User: The target is a bacterial HTH asnC-type domain-containing protein.

Target sequence: MTDSAPDLDKFDRQILGRLQDDPRQPAERIATAIGLSVTAVQRRIRRLRDAGVIRGERLVLDAAALGYGLAVWVEVELREASRKAVIDGFKRRMAAAPRVQQCFYVAGDSDFLLLIRCRDVAEFEALTRELFFDDPNIRKFRSVFVLDECKADAGLPLAD

Starting minibinder: GPVFNFAVTYDMDENGRPFSVKVSLKNAEGDKPLREFAEKLRELYKSSKTYKEYMKGFGEALREYRRKRAQ

Predicted structure:
């Protein structure tokens, strides 16, 4: 197992920046823009994918237009949170729940922070009963209702 | 910008059942739709007899807020 990070240069960062903005951009356009051959750009992109720097591609969708009118941040505090098996079990249960869009194991008073997307409040209430009730290891959860997604899908700043 | 926070906290017993449900409202400053939404939530908090009744009213108020926001 290696723990070293990939060694990225300026051209790698420029390629990544352009692909973040337009993932369908052909390598020829990138090559022209940054001053490399098409072959060099293609080789770098493949290496970045193989190394896991490029983790995938996903359409950014308008959740409200698709009937997902509610987003809720949920803070979860477990009674027992010191054992790896318990933490991994919670992670797996959240990973298996499609309405749980993000799940973070966090440092602080809470153990997990979740982003949940639902159609409405009634669906959210039903989901919390499914996910959190009758679990003897959940001490507390706190739902913070999102009123406006002011900035949600920002790319990484790769200039410089 | 104005800060409005609405949160619901469930404290759970050893059987995974809630024994305390708290609603937190902070700071109602903001534009008119947000202030009206916050006031509606305060009215619901005072007038609702059960948590289920409160959350139903909350769902209705949220839909109205979103409608006003879209106009």
């Amino acid at each position: 197992m290696t723990d070293s990070a990939p060694d990225l240069d300026k051209f790698d960062r420029q390629i990544l920046g352009r692909l973040q903005d337009d993932p369908r951009q052909p390598a020829e356009r990138i090559a022209t823009a940054i001053g490399l051959s098409v072959t060099a750009v293609q080789r770098r992109i493949r290496r970045l994918r193989d190394a896991g720097v490029i983790r995938g591609e996903r359409l950014v969708l308008d959740a409200a237009a698709l009937g997902y009118g509610l987003a809720v941040w949920v803070e979860v505090e477990l009674r027992e949170a010191s054992r790896k098996a318990v933490i991994d079990g919670f992670k797996r249960r959240m990973a298996a729940a499609p309405r749980v869009q993000q799940c973070f194991y966090v440092a602080g008073d809470s153990d997990f922070l979740l982003l949940i997307r639902c159609r409405d409040v009634a669906e959210f209430e039903a989901l919390t009963r499914e996910l959190f009730f009758d679990d003897p290891n959940i001490r507390k959860f706190r739902s913070v209702f999102v009123l406006d997604e002011c900035k949600a899908d920002a790319g990484l700043p790769l200039a410089d | 910008g104005p800060v409005f926070n609405f949160a619901v906290t469930y404290d759970m017993d050893e059987n995974g059942r809630p024994f305390s449900v708290k609603v937190s409202l902070k700071n109602a400053e903001g534009d008119k739709p947000l202030r009206e939404f916050a006031e509606k939530l305060r009215e619901l908090y005072k007038s609702s007899k059960t948590y289920k009744e409160y959350m139903k009213g909350f769902g209705e108020a949220l839909r109205e807020y979103r409608r006003k926001r879209a106009q």

Expert: Every structure described here, and every gain, loss or lack of change, is a computational estimate rather than a measurement.

User: The first design puts p.Phe58Tyr, p.Leu62Ile and p.Arg66Leu into the binder's second helix. What happens?

Expert: Phe58 rests against target Val121 and Phe145, while Leu62 grazes target Leu70 and Leu147, and Arg66 grazes Gly69 and Leu147. The design is disfavored by the calculation and cannot be placed reliably. A hydroxyl may suit that greasy patch poorly, but any of the substitutions could be responsible.

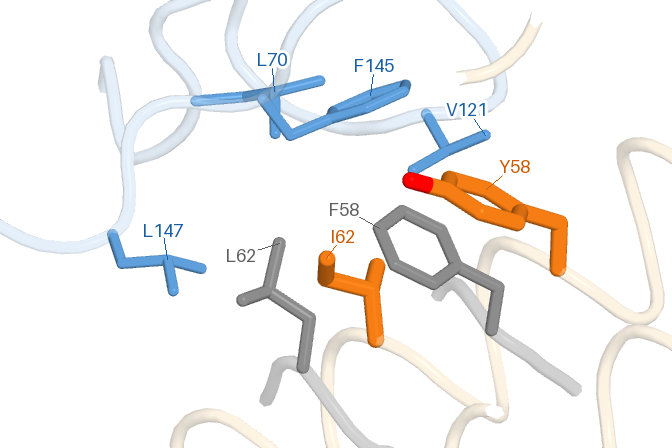
Binder p.Phe58Tyr and p.Leu62Ile by target Leu70, Val121, Phe145 and Leu147, with old side chains gray, new ones orange and target residues blue. Here and below, any dashes link polar atoms that lie close in one sampled model; a bond that most other predictions lack is treated as absent in the text.

User: What about p.Phe37Leu, p.Phe58Arg and p.Tyr65Phe?

Expert: Besides Phe58, this replaces Phe37, which lies against target Leu147, and Tyr65, which just reaches it. Predicted affinity decreases relative to the start, and the binding geometry is uncertain. Placing a charge against hydrophobic target Val121 and Phe145 is a plausible cause.

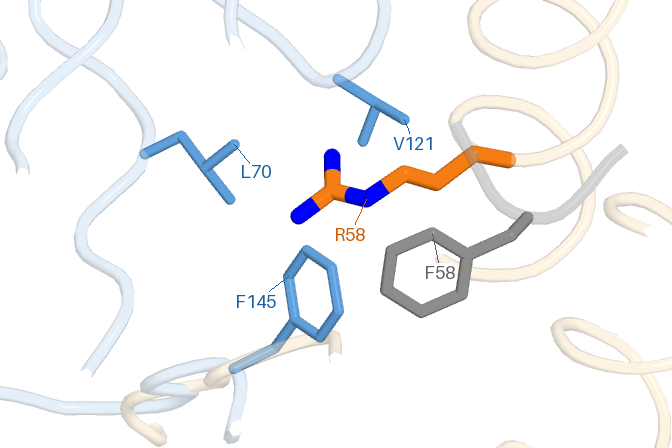
Binder p.Phe58Arg, laid onto the earlier design's pose, by target Leu70, Val121 and Phe145.

User: And p.Gly16Ala, p.Phe37Leu and p.Phe58Asp?

Expert: The two phenylalanines hold the hydrophobic contacts just described, and Gly16 makes a backbone hydrogen bond with target Asp134. This design is inferior to the start by the score, again without a trustworthy pose. Burying a carboxylate at 58 is probably costly, though the shared Leu37 could also contribute.

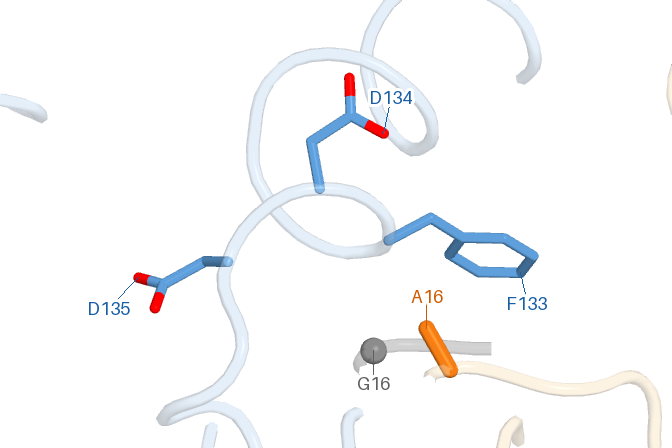
Binder p.Gly16Ala by target Phe133, Asp134 and Asp135.

User: How do p.Asp11Gln, p.Met12Phe and p.Met55Asn fare?

Expert: Asp11 forms a salt bridge with target Lys140. Met12 nestles among target Phe133, Ile138, Arg139 and Phe141, its backbone bonding to Arg79 and Arg139. Met55 covers target Val121 and Phe145. Predicted affinity decreases sharply, with no dependable pose. Losing a charge pair and two flexible hydrophobic side chains may disturb both parts of the site at once.

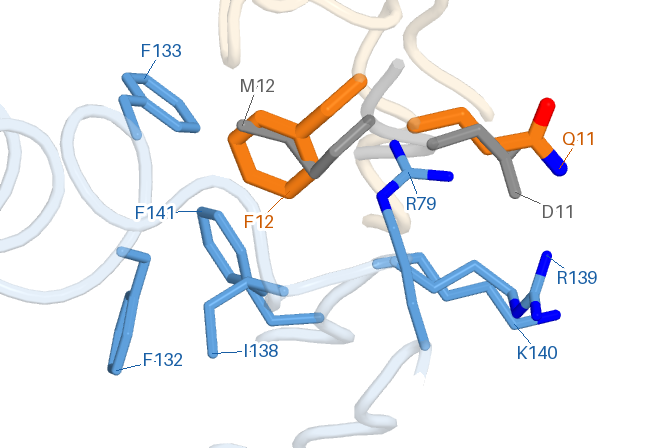
Binder p.Met12Phe and p.Asp11Gln by target Arg79, Phe133, Arg139, Lys140 and Phe141.

User: What do p.Gly16Tyr, p.Arg17His and p.Leu34Met do?

Expert: Gly16 and Arg17 both hold target Asp134, by a backbone hydrogen bond and a salt bridge respectively, and Leu34 brushes target Leu147. The design is strongly favored by the calculation and becomes the current lead.

None of the new residues touches the target consistently. Elsewhere, binder Val8 gains target Phe145, Met12 gains Phe132, and Asp11 switches from Lys140 to Arg139, while the backbone bonds to target Arg79 disappear. The loop may settle differently, but no single substitution can be credited.

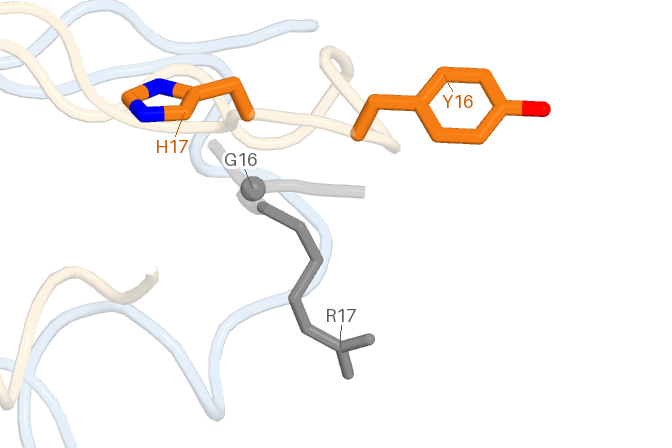
Binder p.Gly16Tyr and p.Arg17His, with the old binder laid onto the new pose and no target residue close enough to draw.

User: On that lead, what about p.Asn15Lys, p.Thr50Asp and p.Phe58Leu?

Expert: Asn15 and Thr50 have no lasting target contacts, and Phe58 still meets target Val121 and Phe145. Predicted affinity is essentially unchanged, so the lead stays. Leu58 keeps both partners, although binder Val8 loses target Phe145. Position 58 apparently needs no aromatic ring.

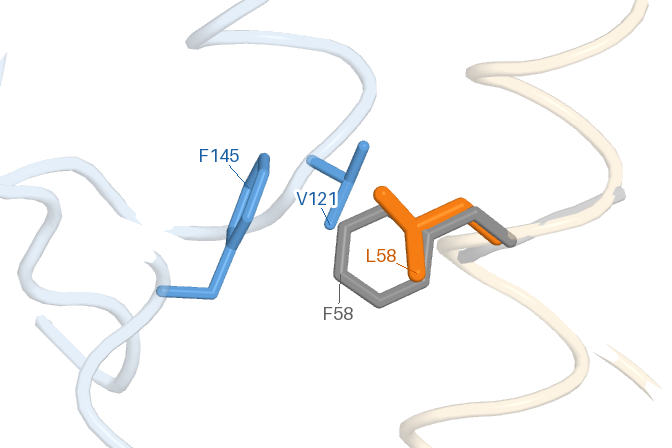
Binder p.Phe58Leu by target Val121 and Phe145.

User: How about p.Phe4Glu, p.Phe37Leu and p.Lys52Gln?

Expert: Phe4 leans on target Leu147, Phe37 now only skims it, and Lys52 lies along target Glu125. The design is far inferior to the current lead by the score. Glu4 makes no stable contact, Leu37 still skims Leu147, and Gln52 only grazes target Glu125 and Arg129. Binder Tyr51 also loses Glu125. Less hydrophobic cover for Leu147 and less positive charge near Glu125 probably matter, even though binder Met34 moves against Leu147.

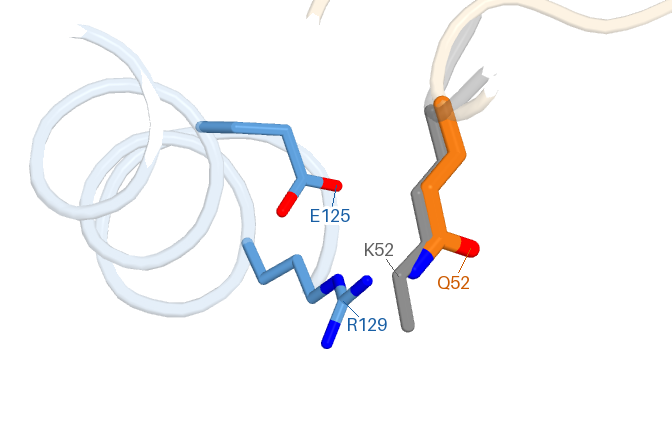
Binder p.Lys52Gln by target Glu125 and Arg129.

User: Suppose p.Asn15Lys and p.Phe58Leu come with p.His17Arg.

Expert: Asn15 and His17 lack steady target partners, while Phe58 sits on target Val121 and Phe145. Predicted affinity increases, and this becomes the current lead, retaining Tyr16 and Met34.

Leu58 preserves the hydrophobic contacts, and binder Tyr51 gains a hydrogen bond to target Thr128. Since Lys15 and Leu58 also appear in the neutral design, the difference lies in restoring Arg17, keeping Thr50, or both. Neither Lys15 nor Arg17 engages the target steadily, so the contacts explain little.

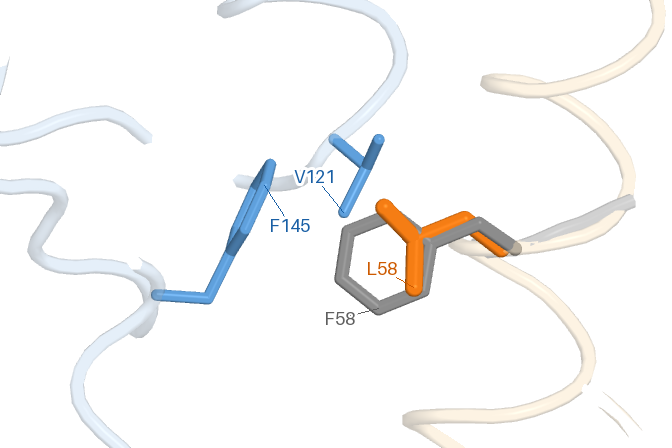
Binder p.Phe58Leu by target Val121 and Phe145.

User: From there, what follows from p.Met12Tyr, p.Asp13Pro and p.Leu58Ile?

Expert: Met12 fills the hollow formed by target Phe132, Phe133, Ile138, Arg139 and Phe141. Asp13 pairs with target Arg79 and Arg139, and Leu58 meets Val121 and Phe145. The design is heavily disfavored by the calculation. Ile58 keeps its partners, but Tyr12 and Pro13 make only glancing contacts. Their salt bridges and backbone bond are gone, as is binder Asp11's bridge to target Arg139. Proline may distort the loop as well as remove its charge.

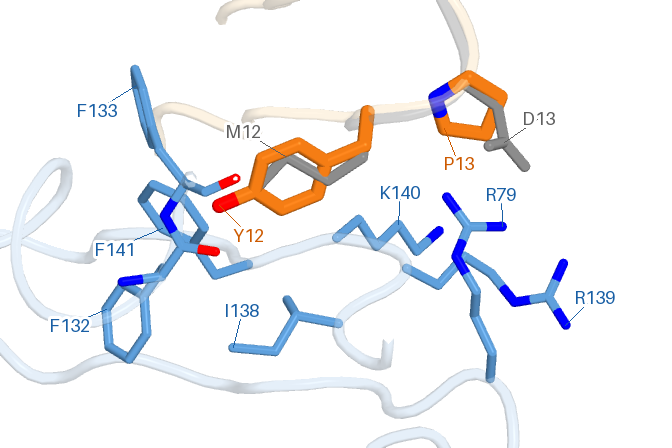
Binder p.Met12Tyr and p.Asp13Pro by target Arg79, Phe132, Phe133, Arg139 and Phe141.

User: What about p.Met12Gln, p.Met55Phe and p.Gly59Ser?

Expert: Met12 occupies that hollow, Met55 spans target Val121, Phe124, Glu125 and Phe145, and Gly59 is just within reach of Val121. Predicted affinity decreases against the current lead. Phe55 keeps the same neighbors and Ser59 settles on Val121. Gln12 hydrogen-bonds to the target backbone at Phe132, Asp135 and Ile138 but gives up the aromatic packing, which those bonds may not repay.

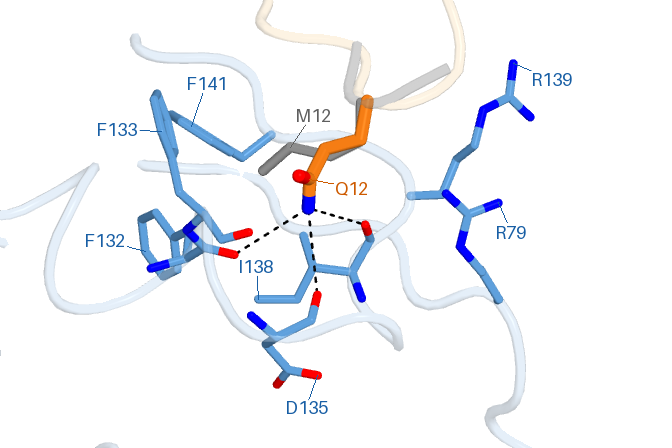
Binder p.Met12Gln by target Phe132, Phe133, Asp135, Ile138, Arg139 and Phe141.

User: And p.Thr9Glu, p.Met12Tyr and p.Asp13Tyr?

Expert: Thr9 lightly touches target Lys140, Phe141 and Arg142, Met12 is in its hollow, and Asp13 bridges target Arg79 and Arg139. By the score, the design is inferior to the lead. Glu9 gains a salt bridge to Lys140, but Tyr13 can only lie against the arginines. Tyr12 keeps most of methionine's contacts, missing Phe132. Binder Tyr10 and Tyr51 both lose target Phe133, and Tyr51 loses its Thr128 bond, suggesting that the added bulk displaces neighbors.

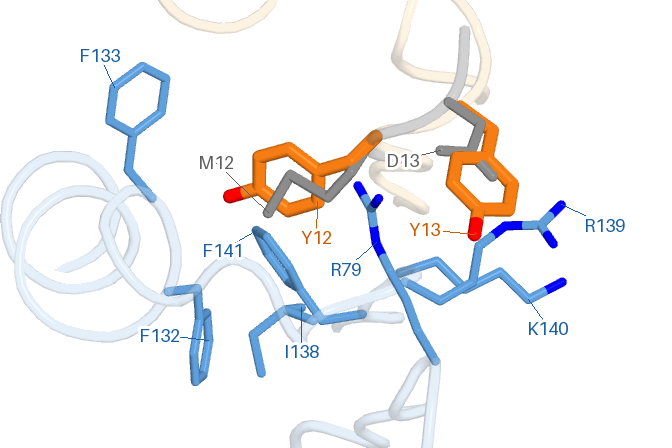
Binder p.Met12Tyr and p.Asp13Tyr by target Arg79, Phe132, Phe133, Arg139 and Phe141.

User: What happens with p.Phe6Ile, p.Leu62Val and p.Arg66Lys?

Expert: Phe6 sits against target Phe145, Leu62 grazes target Leu70, Val121 and Leu147, and Arg66 bonds to the backbone of target Gly69. This combination is disfavored by the calculation. Lys66 keeps that bond, and Ile6 retains Phe145 while adding a backbone bond to it. Val62 reaches only Val121. Smaller side chains may fill this hydrophobic area less well, although the contact changes are modest.

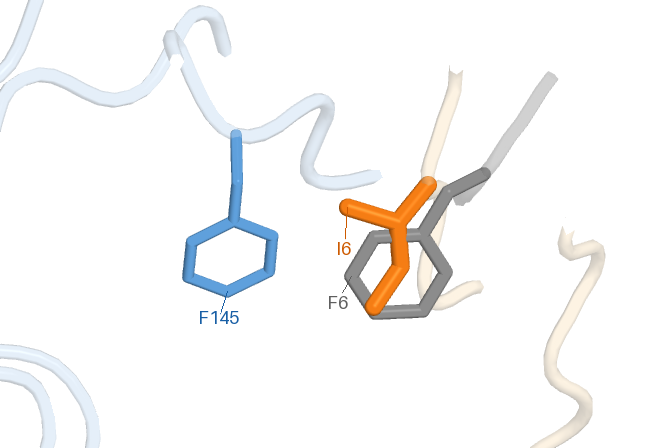
Binder p.Phe6Ile by target Phe145.

User: How do p.Asp11Asn, p.Met55Ile and p.Leu58Val compare?

Expert: Asp11 pairs with target Arg139 and touches Lys140. Met55 and Leu58 share target Val121 and Phe145, with Met55 extending to Phe124 and Glu125. Predicted affinity decreases. Asn11 loses the salt bridge, Ile55 loses Phe124 and Glu125, Val58 loses Val121, and binder Tyr51 no longer bonds to target Thr128. The shorter, beta-branched residues probably lack reach, and they also suit a helix less well.

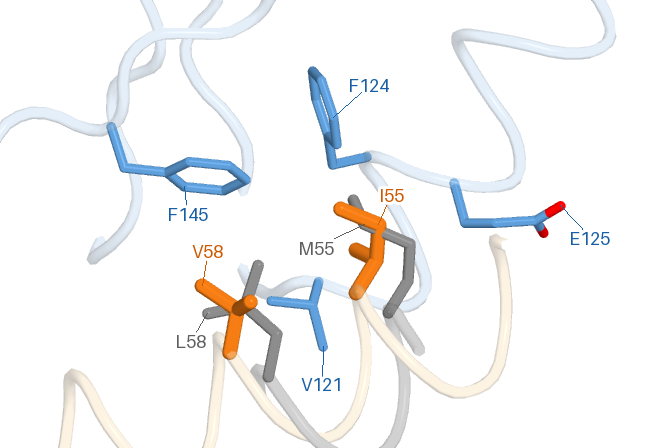
Binder p.Met55Ile and p.Leu58Val by target Val121, Phe124, Glu125 and Phe145.

User: What about p.Phe37His, p.Tyr51Glu and p.Met55Trp?

Expert: Phe37 skims target Leu147. Tyr51 rests on target Glu125 and Phe133 and bonds to Thr128, next to the patch under Met55. The design is strongly disfavored by the calculation. His37 and Trp55 keep their predecessors' partners, while Glu51 trades tyrosine's contacts for a salt bridge with target Arg129. Binder Met12 loses target Phe132, and Lys52 loses Glu125. An exposed charge pair seems a poor replacement for the ring, and tryptophan may crowd the interface.

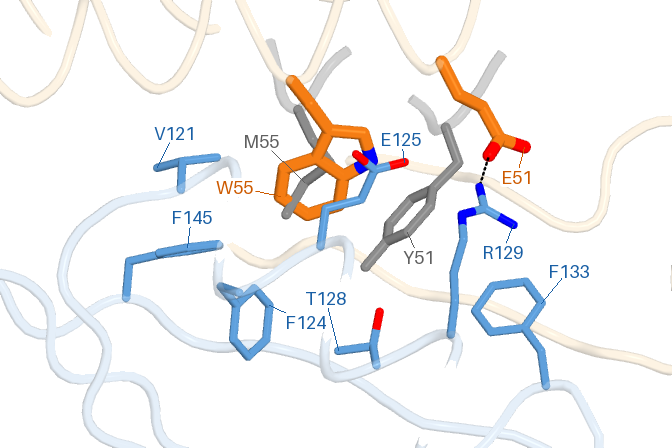
Binder p.Met55Trp and p.Tyr51Glu by target Val121, Phe124, Glu125, Thr128, Arg129, Phe133 and Phe145.

User: And p.Tyr10Phe, p.Asp13Glu and p.Phe37Trp?

Expert: Tyr10 contacts target Phe133 and Phe141, pairing with the latter's backbone. Asp13 holds target Arg79 and Arg139, and Phe37 skims Leu147. The result is inferior to the current lead by the score. Phe10 and Glu13 preserve those contacts, Trp37 drifts from Leu147, and binder Tyr51 gains target Phe141 but loses its Thr128 bond. These small shifts do not clearly explain the decrease.

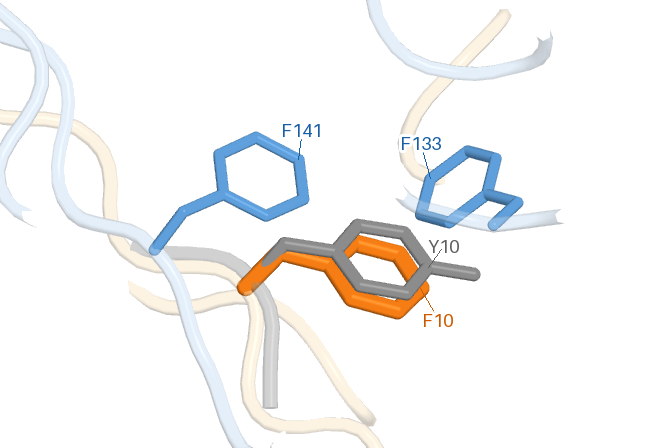
Binder p.Tyr10Phe by target Phe133 and Phe141.

User: What do p.Asp11His, p.Lys52Leu and p.Met55Ala give?

Expert: Asp11 bridges to target Arg139, Lys52 lies on target Glu125 near the like-charged Arg129, and Met55 covers the patch around target Phe145. Predicted affinity decreases greatly. His11 only brushes Arg139 and Lys140, while Leu52 and Ala55 touch just Glu125. Any relief of repulsion from Arg129 is probably outweighed by the lost salt bridge and the gap left over Val121, Phe124 and Phe145.

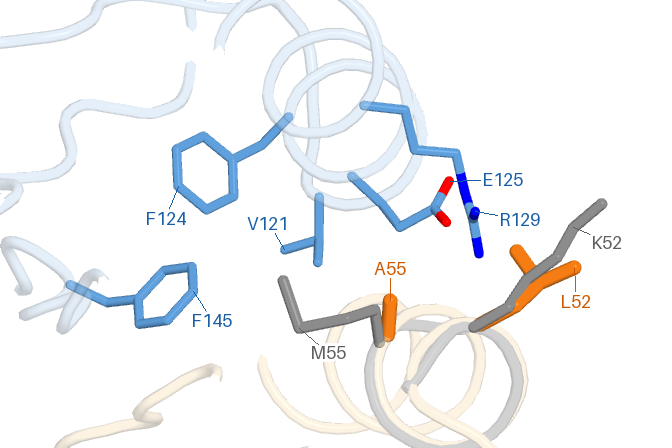
Binder p.Met55Ala and p.Lys52Leu by target Val121, Phe124, Glu125, Arg129 and Phe145.

User: Which design is best overall?

Expert: The eighth, which is far superior to the start by the score and has a confidently predicted interface. It carries p.Asn15Lys, p.Gly16Tyr, p.Leu34Met and p.Phe58Leu, with position 17 back to arginine.

Its sequence: GPVFNFAVTYDMDEKYRPFSVKVSLKNAEGDKPMREFAEKLRELYKSSKTYKEYMKGLGEALREYRRKRAQ

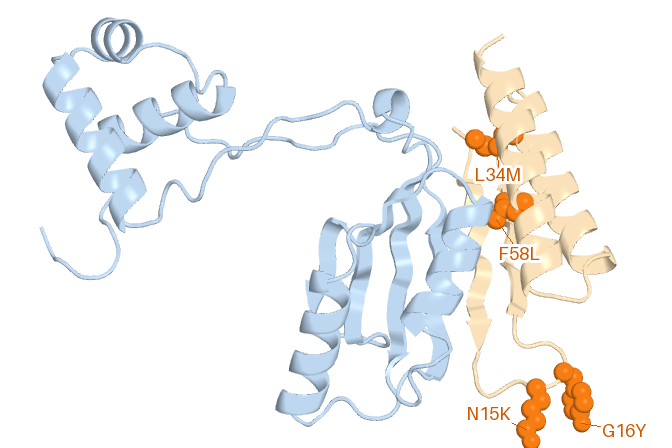
The whole final complex, with the target pale blue, the binder pale orange and side chains that differ from the start as orange spheres.

User: What does this target want from a binder?

Expert: The predictions favor a strand that pairs, through the backbone of binder Val8, Tyr10 and Met12, with target Ser143, Phe141 and Arg139. Binder Phe4, Phe6 and Tyr10 cover target Leu147, Phe145 and Phe133, and flexible, hydrophobic Met12 fills the hollow by target Phe132. Acidic residues at 11 and 13 complement target Arg139 and Arg79.

On the binder's second helix, they favor Tyr51 against target Thr128 and Phe133, Lys52 beside Glu125, and Met55 with leucine or phenylalanine at 58 over Val121 and Phe145. Tyr16 and Met34 are worth retaining together, though their role appears indirect.

Because the substitutions come in groups, individual preferences remain inferences. The calculations argue against polar or charged residues at 4, 12, 55 and 58, short or beta-branched ones at 55 and 58, aromatic rings at 12 and 55, replacing Phe37, and removing the negative charges at 11 and 13.